The starting design is a 126-residue nanobody that sits against a peptide ABC transporter from Corynebacterium, with CDR1 on a helix of the target and CDR3 alongside one of its strands. All structures and binding outcomes described here are computed, not measured.

Target sequence: MALERLTVKLHDGAVFYFNAGAALGDPSSRLDLLRDAVDTDSLFRSPDINGNMRQFLGSEVSNYHLD

Starting nanobody: QVQLVETGGGLVQPGGSLRLSCTASGFTFRFYGMNWVRQAPGKGLEWLSGIDHDGDSTYYADSVKGRFTISRDNAKNTLYLQMNSLQPDDTAVYFCAKSRILIDDDFGDISGLNYWGQGTQVTVSS

In silico complex, binder last:
Amino acid sequence: MALERLTVKLHDGAVFYFNAGAALGDPSSRLDLLRDAVDTDSLFRSPDINGNMRQFLGSEVSNYHLD
Amino acid sequence: QVQLVETGGGLVQPGGSLRLSCTASGFTFRFYGMNWVRQAPGKGLEWLSGIDHDGDSTYYADSVKGRFTISRDNAKNTLYLQMNSLQPDDTAVYFCAKSRILIDDDFGDISGLNYWGQGTQVTVSS
Repeated sequence: MALERLTVKLHDGAVFYFNAGAALGDPSSRLDLLRDAVDTDSLFRSPDINGNMRQFLGSEVSNYHLD
Repeated sequence: QVQLVETGGGLVQPGGSLRLSCTASGFTFRFYGMNWVRQAPGKGLEWLSGIDHDGDSTYYADSVKGRFTISRDNAKNTLYLQMNSLQPDDTAVYFCAKSRILIDDDFGDISGLNYWGQGTQVTVSS
């Protein structure tokens, strides 16, 4: 499996890590979901890499990238 | 930029039917739940129906259950509302609206809708 960790940093300094794999059972990645949420100020809601549920509005995101 | 455009409104006699369409752009349509809401003359907003991101679950207000059917076509970025057995008190402006929440949604509450169309007028009258 390729390395697919999505790193999200919020404006308040919080940093979260997600598996970047498909979230909807299609080829879409969590990166695609996050980008859409940032672009439309929608609520991103996903378990992080440890299984803890995280949520935030797209407007709270400072930056994001894949590792 | 998010756009929702409703079409299919018009004048219909009591007992008649109409099918509304809502074409979406500026966001990834298949990621979000979608909703129909109406506003009758001089009244507040009334949530009517919702459908989850993939169309597997549908939800209806009691006032329209059994008469209205929500559906979506994710390949065409289009939401539909089939309205049957229309009565004069169904006269309203009908809006489609996008859920703010990706994937999972709590349908029935208009406070979670972040983008709305301009609406299409439905008039039920002899």

Numbering is sequential along each chain, with no antibody scheme, and residues belong to the binder unless marked as the target's. In CDR1, Thr28 and Tyr32 hydrogen-bond to target Asp36, Phe31 rests against the same helix, and Arg30 reaches target Asp26 and Ser28. In CDR3, the backbones of Arg100 and Leu102 pair with that of target Leu43. Each step makes one or more swaps in the incumbent, the best design so far, and is compared with it.

Step 1 swaps Arg100 to Val, Ile101 to Ala and Ile103 to Leu. Arg100 lies against target Ser42 and Leu57, Ile101 against target Leu43, and Ile103 against target Leu24. In the prediction, the set appears strongly beneficial to binding, and all three swaps are kept. Leu103 now meets target Asp26 and Leu33, Val100 and Ala101 stay on the strand, and Tyr115 gains a hydrogen bond to the backbone of target Thr40. The loop may seat better, though no single swap can be credited.

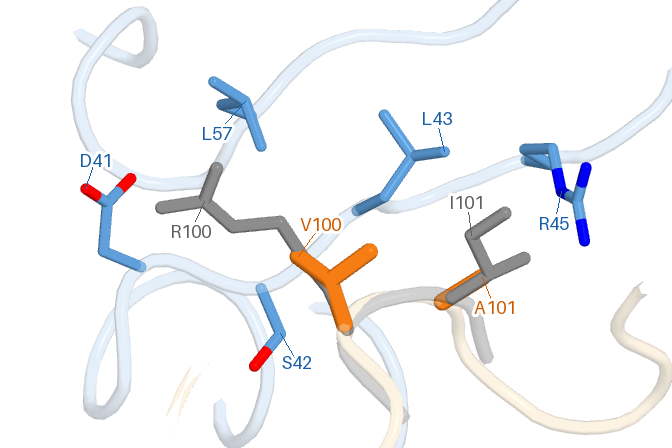
Arg100 to Val and Ile101 to Ala near target Ser42, Leu43 and Leu57, with old side chains gray, new ones orange and target residues blue. Only one of the repeated predictions is pictured each time, with dashes for its possible hydrogen bonds; only those that persist from model to model count as bonds in the text.

Step 2 swaps Asp104 to Asn, Asp105 to Asn and Tyr115 to Phe. The Asp104 backbone hydrogen-bonds to target Arg45, which Asp105 only grazes, and Tyr115 holds target Thr40. The combination makes for a far worse predicted binder. No reliable pose emerges; losing negative charge near the arginine, or losing the tyrosine hydroxyl, could be responsible.

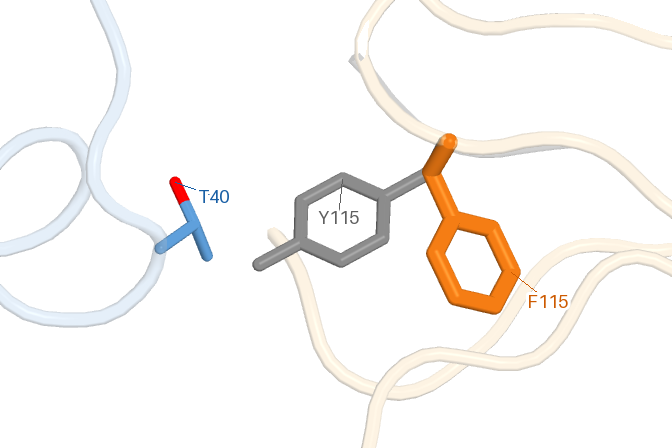
Tyr115 to Phe beside target Thr40, overlaid on the incumbent's pose.

Step 3 swaps Asp106 to Glu, at a CDR3 position with no lasting target contact. According to the structural model, this sharply decreases binding. The nanobody can no longer be placed with confidence, which the contacts do not explain.

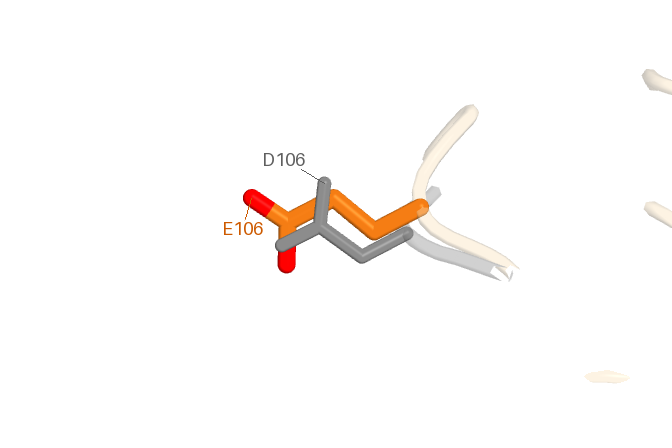
Asp106 to Glu, overlaid on the incumbent's pose, with no target residue nearby.

Step 4 swaps Phe27 to His, Phe31 to Met and Ala101 to Leu. Phe27 brushes target Asp36 and Thr40, Phe31 covers target Ser28, Asp32, Leu33 and Asp36, and Ala101 touches target Leu43. Predicted binding gets much worse. The pose is uncertain, perhaps in part because flexible methionine cannot replace a flat ring against the helix.

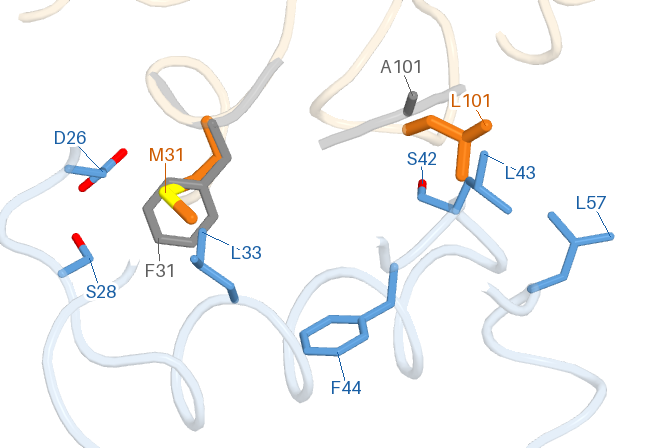
Phe31 to Met and Ala101 to Leu near target Leu33 and Leu43, overlaid on the incumbent's pose.

Step 5 swaps Thr28 to Asn, Val100 to Arg and Leu113 to Tyr. Thr28 hydrogen-bonds to target Asp36, Val100 engages target Ser42 and Leu43, and Leu113 has no stable partner. The set appears highly detrimental to modelled binding. Yet Asn28 keeps the hydrogen bonds, Arg100 adds packing against target Leu43 and Leu57, Tyr32 gains a bond to target Ser42, and Tyr113 stays clear. The contacts therefore do not account for the loss.

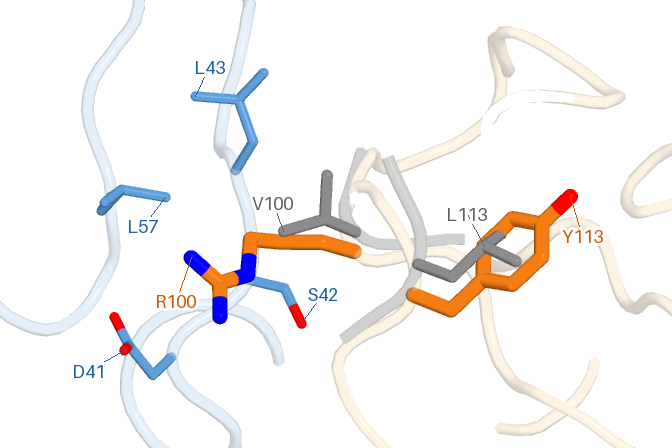
Val100 to Arg and Leu113 to Tyr, with target Ser42, Leu43 and Leu57.

Step 6 swaps Phe31 to Tyr and Leu102 to Thr. Phe31 lies on the helix, and Leu102 nestles among target Leu33, Ala37 and Phe44. Against the target, the pair is expected to make a much worse binder. Neither new residue holds a contact, and Tyr32 and Tyr115 each lose an interaction with target Thr40. Added hydroxyls probably suit this nonpolar patch poorly.

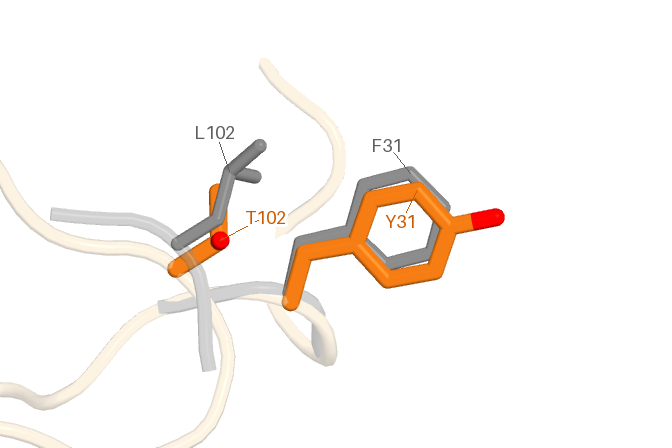
Phe31 to Tyr and Leu102 to Thr, with the incumbent overlaid on the new pose and no target residue nearby.

Step 7 swaps Arg30 to Lys and Tyr115 to Asp. The old residues hydrogen-bond to target Ser28 and the backbone of target Thr40, respectively. According to the model, the swaps greatly decrease binding. Both replacements lose touch with the target, and target Ser42 trades its contacts with Val100 and Asn114 for a bond to Tyr32. The shorter side chains may fail to reach their partners.

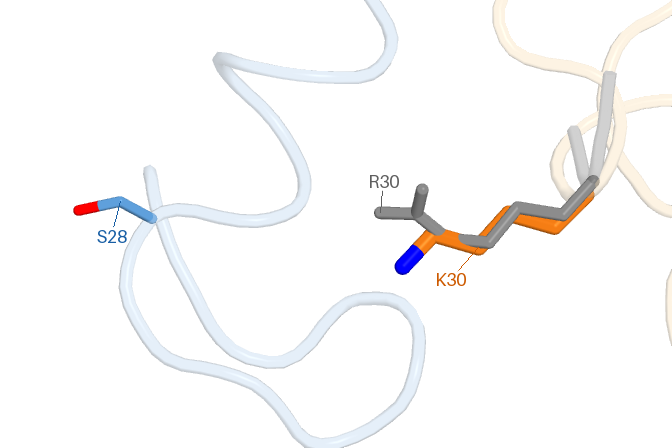
Arg30 to Lys beside target Ser28.

Step 8 swaps Phe31 to Arg and Asn114 to Arg, replacing the ring on the helix and a hydrogen-bond partner of target Ser42. With these swaps, computed binding gets far worse. No dependable pose is found, suggesting that nearby target aspartates are not enough to make arginine a good substitute at both sites.

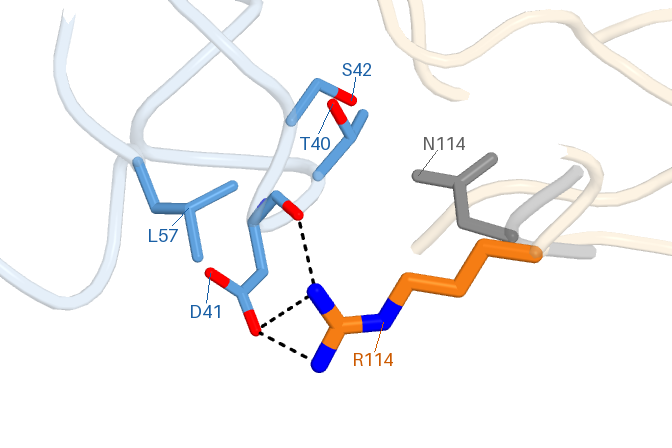
Asn114 to Arg near target Thr40, Asp41, Ser42 and Leu57.

Step 9 swaps Leu102 to Asp and Leu103 to Asn. Leu102 occupies the nonpolar patch, while Leu103 leans on target Asp26 and Leu33. The pair appears severely detrimental to predicted binding. The complex is left unresolved, plausibly because polar groups replace the hydrocarbon that covered target Leu33.

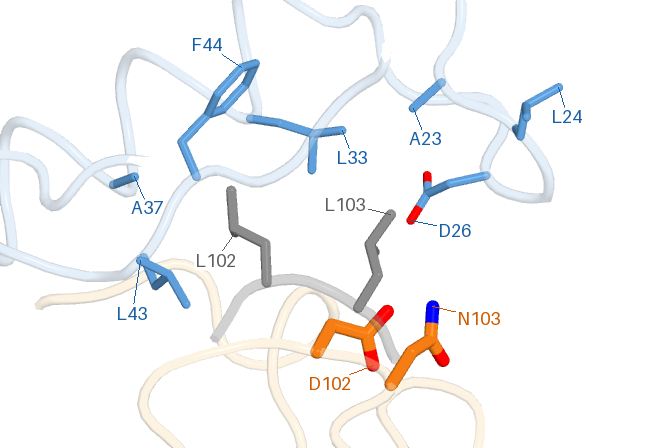
Leu102 to Asp and Leu103 to Asn near target Asp26, Leu33 and Phe44, overlaid on the incumbent's pose.

Step 10 swaps only Arg30 to Gln, where the arginine hydrogen-bonds to target Ser28. This makes for a far worse binder in the prediction, and no trustworthy pose remains. Since the lysine variant also fared badly, albeit with a second swap, arginine's reach and shape may matter beyond its charge.

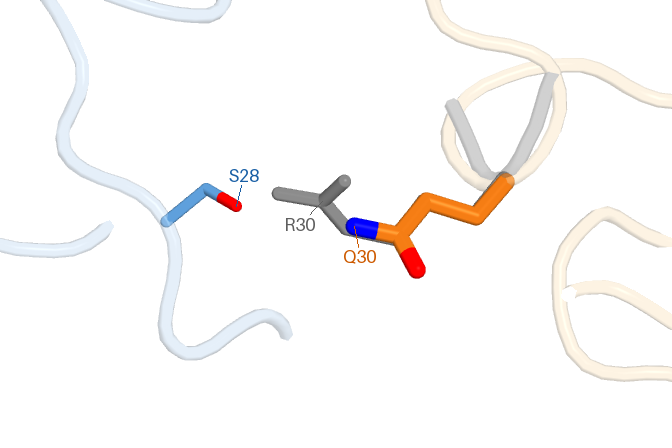
Arg30 to Gln beside target Ser28, overlaid on the incumbent's pose.

Step 11 swaps Leu102 to Asp alone, at the contact with target Leu33, Ala37 and Phe44. According to the structural model, binding decreases steeply. The pose is again undefined, so this swap does harm even with Leu103 intact. The likely cost is stripping water from a carboxylate that finds only nonpolar neighbors.

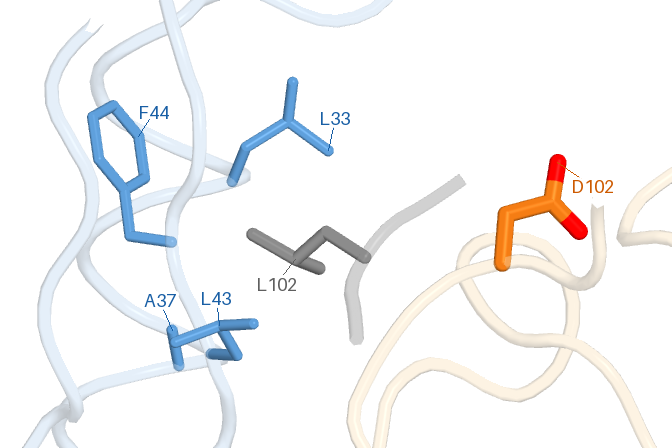
Leu102 to Asp among target Leu33, Ala37 and Phe44, overlaid on the incumbent's pose.

Step 12 swaps Thr28 to His, Phe31 to Glu and Tyr32 to Val. All three old residues touch target Asp36, and Tyr32 also reaches target Thr40 and Ser42. Here, predicted binding gets much worse. The nanobody has no settled position, possibly because the swaps remove hydrogen-bonding hydroxyls and bring negative charge to an acidic helix.

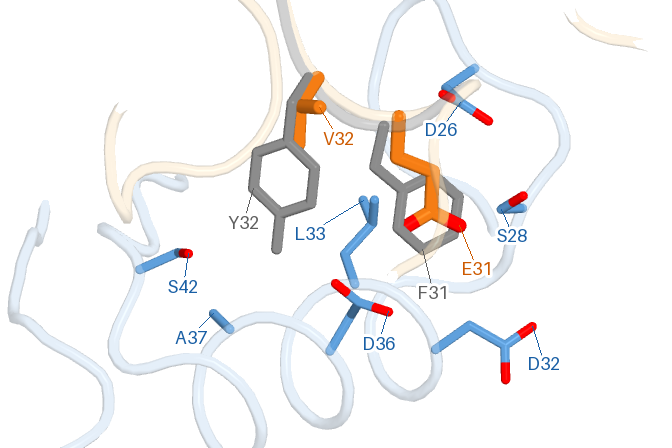
Phe31 to Glu and Tyr32 to Val near target Asp32, Leu33 and Asp36, overlaid on the incumbent's pose.

Step 13 swaps Arg30 to Gly, Asp104 to Ile and Tyr115 to Asn, at positions that hydrogen-bond to target Ser28, Arg45 and Thr40, respectively. The trio appears strongly detrimental to computed binding. No convincing pose results; several polar anchors may be weakened at once, and their effects cannot be separated.

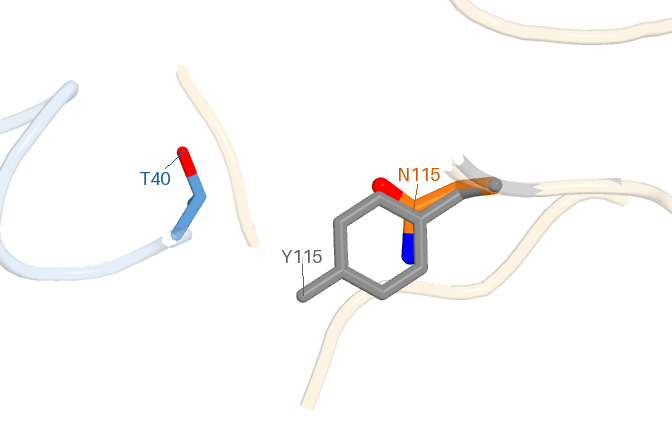
Tyr115 to Asn beside target Thr40, overlaid on the incumbent's pose.

Step 14 swaps Leu102 to Val and Asp106 to Glu. Leu102 contacts target Leu33, Ala37 and Phe44, whereas Asp106 has no regular partner. The pair makes for a better predicted binder and joins the incumbent. Val102 keeps target Leu33, Phe44 and the backbone pairing, while Glu106 stays free. Arg30 and Val100 gain packing against target Pro27 and Leu43, respectively, and Tyr32 and Tyr115 each give up an interaction with target Thr40. Only Val102 distinguishes this variant from that of step 3, so valine seems to help in this background, perhaps because it is nonpolar and favors strand geometry.

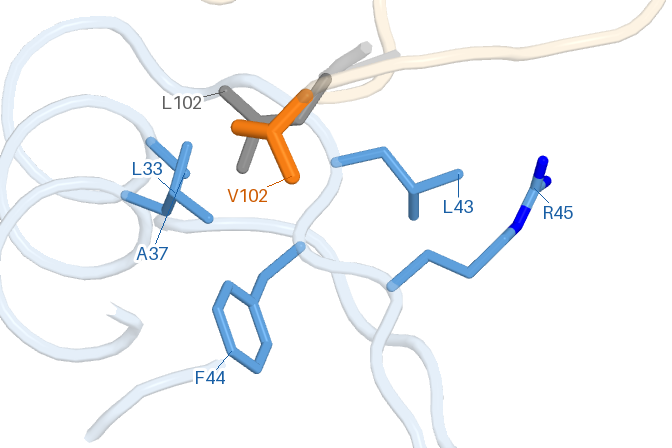
Leu102 to Val among target Leu33, Ala37, Leu43 and Phe44.

Step 15 swaps Thr28 to Tyr, where both backbone and side chain hydrogen-bond to target Asp36. According to the model, this greatly decreases binding. The nanobody shifts, Tyr28 finds no lasting contact, and Arg30 leaves target Pro27. The ring is probably too bulky for a site where threonine and asparagine can both bond.

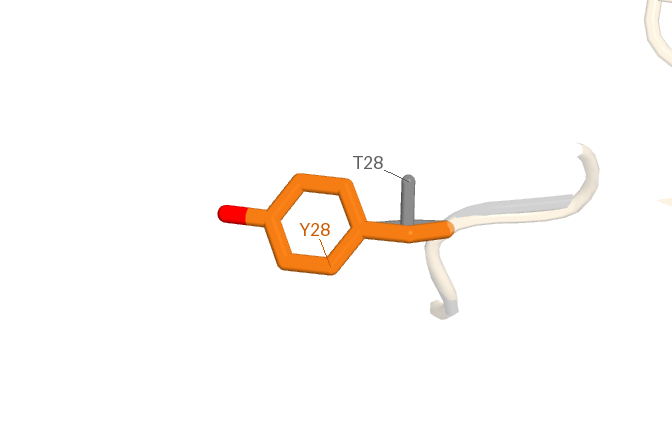
Thr28 to Tyr, with the incumbent overlaid on the new pose and no target residue nearby.

Step 16 swaps Gly112 to Lys, at a CDR3 position without a consistent target contact. Predicted binding gets better, and the swap is carried forward. Lys112 also stays off the target, but Asp104 forms a salt bridge with target Arg45, Ala101 leans on that arginine, and Tyr115 regains its packing against target Thr40, while Arg30 leaves target Pro27. The effect looks indirect, perhaps because replacing glycine restrains the loop.

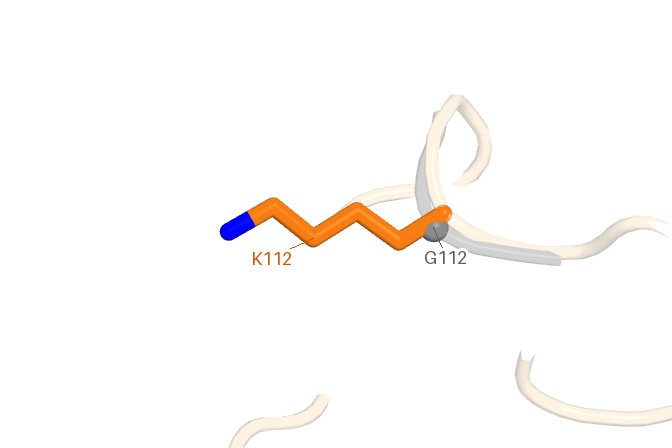
Gly112 to Lys, with no target residue nearby.

Step 17 swaps Phe31 to Tyr, Leu103 to Ser and Asn114 to Ser. Phe31 and Leu103 both cover target Leu33, and Asn114 hydrogen-bonds to target Ser42. The set appears very detrimental to modelled binding. The placement becomes unreliable, with greater polarity around target Leu33 one possible cause.

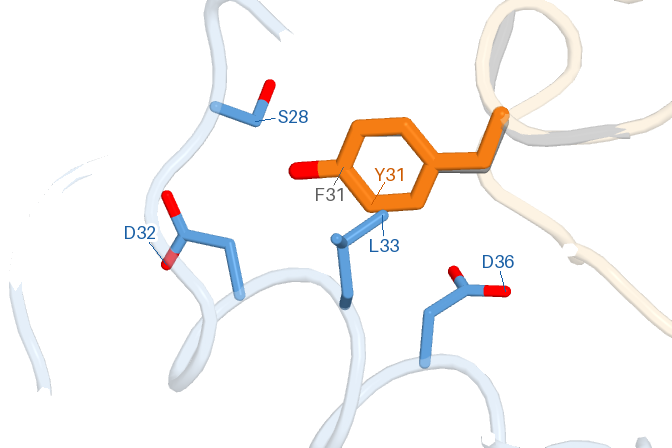
Phe31 to Tyr near target Ser28, Asp32, Leu33 and Asp36, overlaid on the incumbent's pose.

Step 18 swaps Phe31 to Tyr, Val102 to Asn and Tyr115 to Arg. Phe31 sits on the helix, Val102 against target Leu43 and Phe44, and Tyr115 against target Thr40. Together they make for a far worse predicted binder, with no clear pose. A polar residue at position 102 may again be unsuitable. Tyr31 recurs in poorer variants, but its own effect is never isolated.

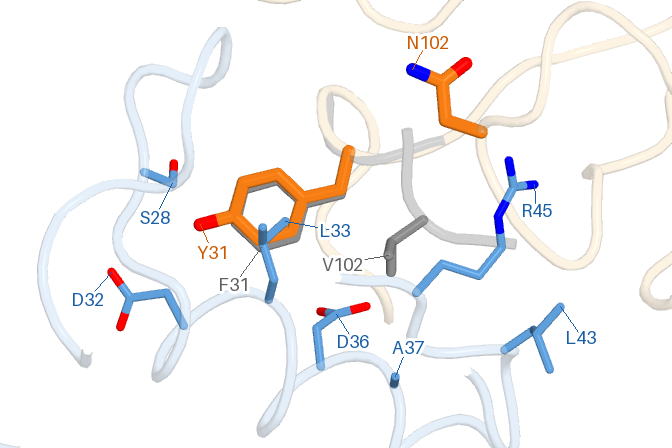
Phe31 to Tyr and Val102 to Asn near target Leu33, Asp36 and Leu43, overlaid on the incumbent's pose.

The best design overall is the incumbent from step 16, which carries Arg100 to Val, Ile101 to Ala, Leu102 to Val, Ile103 to Leu, Asp106 to Glu and Gly112 to Lys. Its interface is confidently modelled, and it is predicted to bind far better than the starting design.

Final nanobody: QVQLVETGGGLVQPGGSLRLSCTASGFTFRFYGMNWVRQAPGKGLEWLSGIDHDGDSTYYADSVKGRFTISRDNAKNTLYLQMNSLQPDDTAVYFCAKSVAVLDDEFGDISKLNYWGQGTQVTVSS

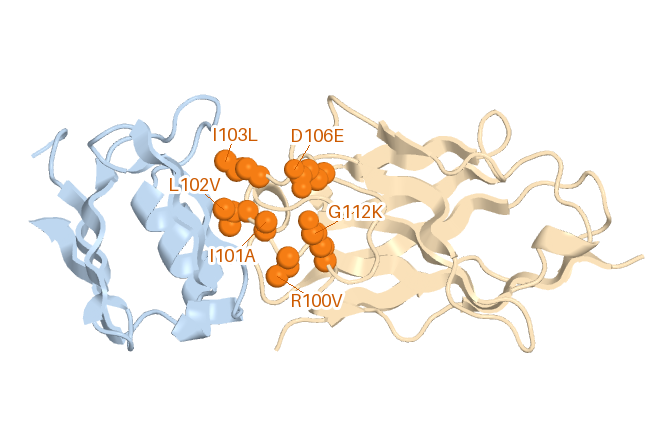
The whole final complex, with the target pale blue, the binder pale orange and side chains that differ from the start as orange spheres.

The predictions favor a binder that holds both the target's acidic helix and its neighboring strand. In CDR1, that means threonine at position 28 and tyrosine at 32 to hydrogen-bond with target Asp36, phenylalanine at 31 to cover the helix, and arginine at 30 to reach target Ser28. In CDR3, they favor compact nonpolar residues at 100 to 102, with the backbone paired to target Leu43, and leucine at 103 over target Leu33. Asp104 complements target Arg45, Lys98 and Asn114 bond to target Ser42, and Tyr115 holds target Thr40.

The clearest things to avoid are negative charge at position 102, a bulky ring at 28 and loss of the arginine at 30. Variants that replace Phe31 or Tyr115 also fare poorly, though always alongside other swaps. Positions 106 and 112 change predicted binding without steady contact, so the parts of CDR3 outside the interface deserve attention too.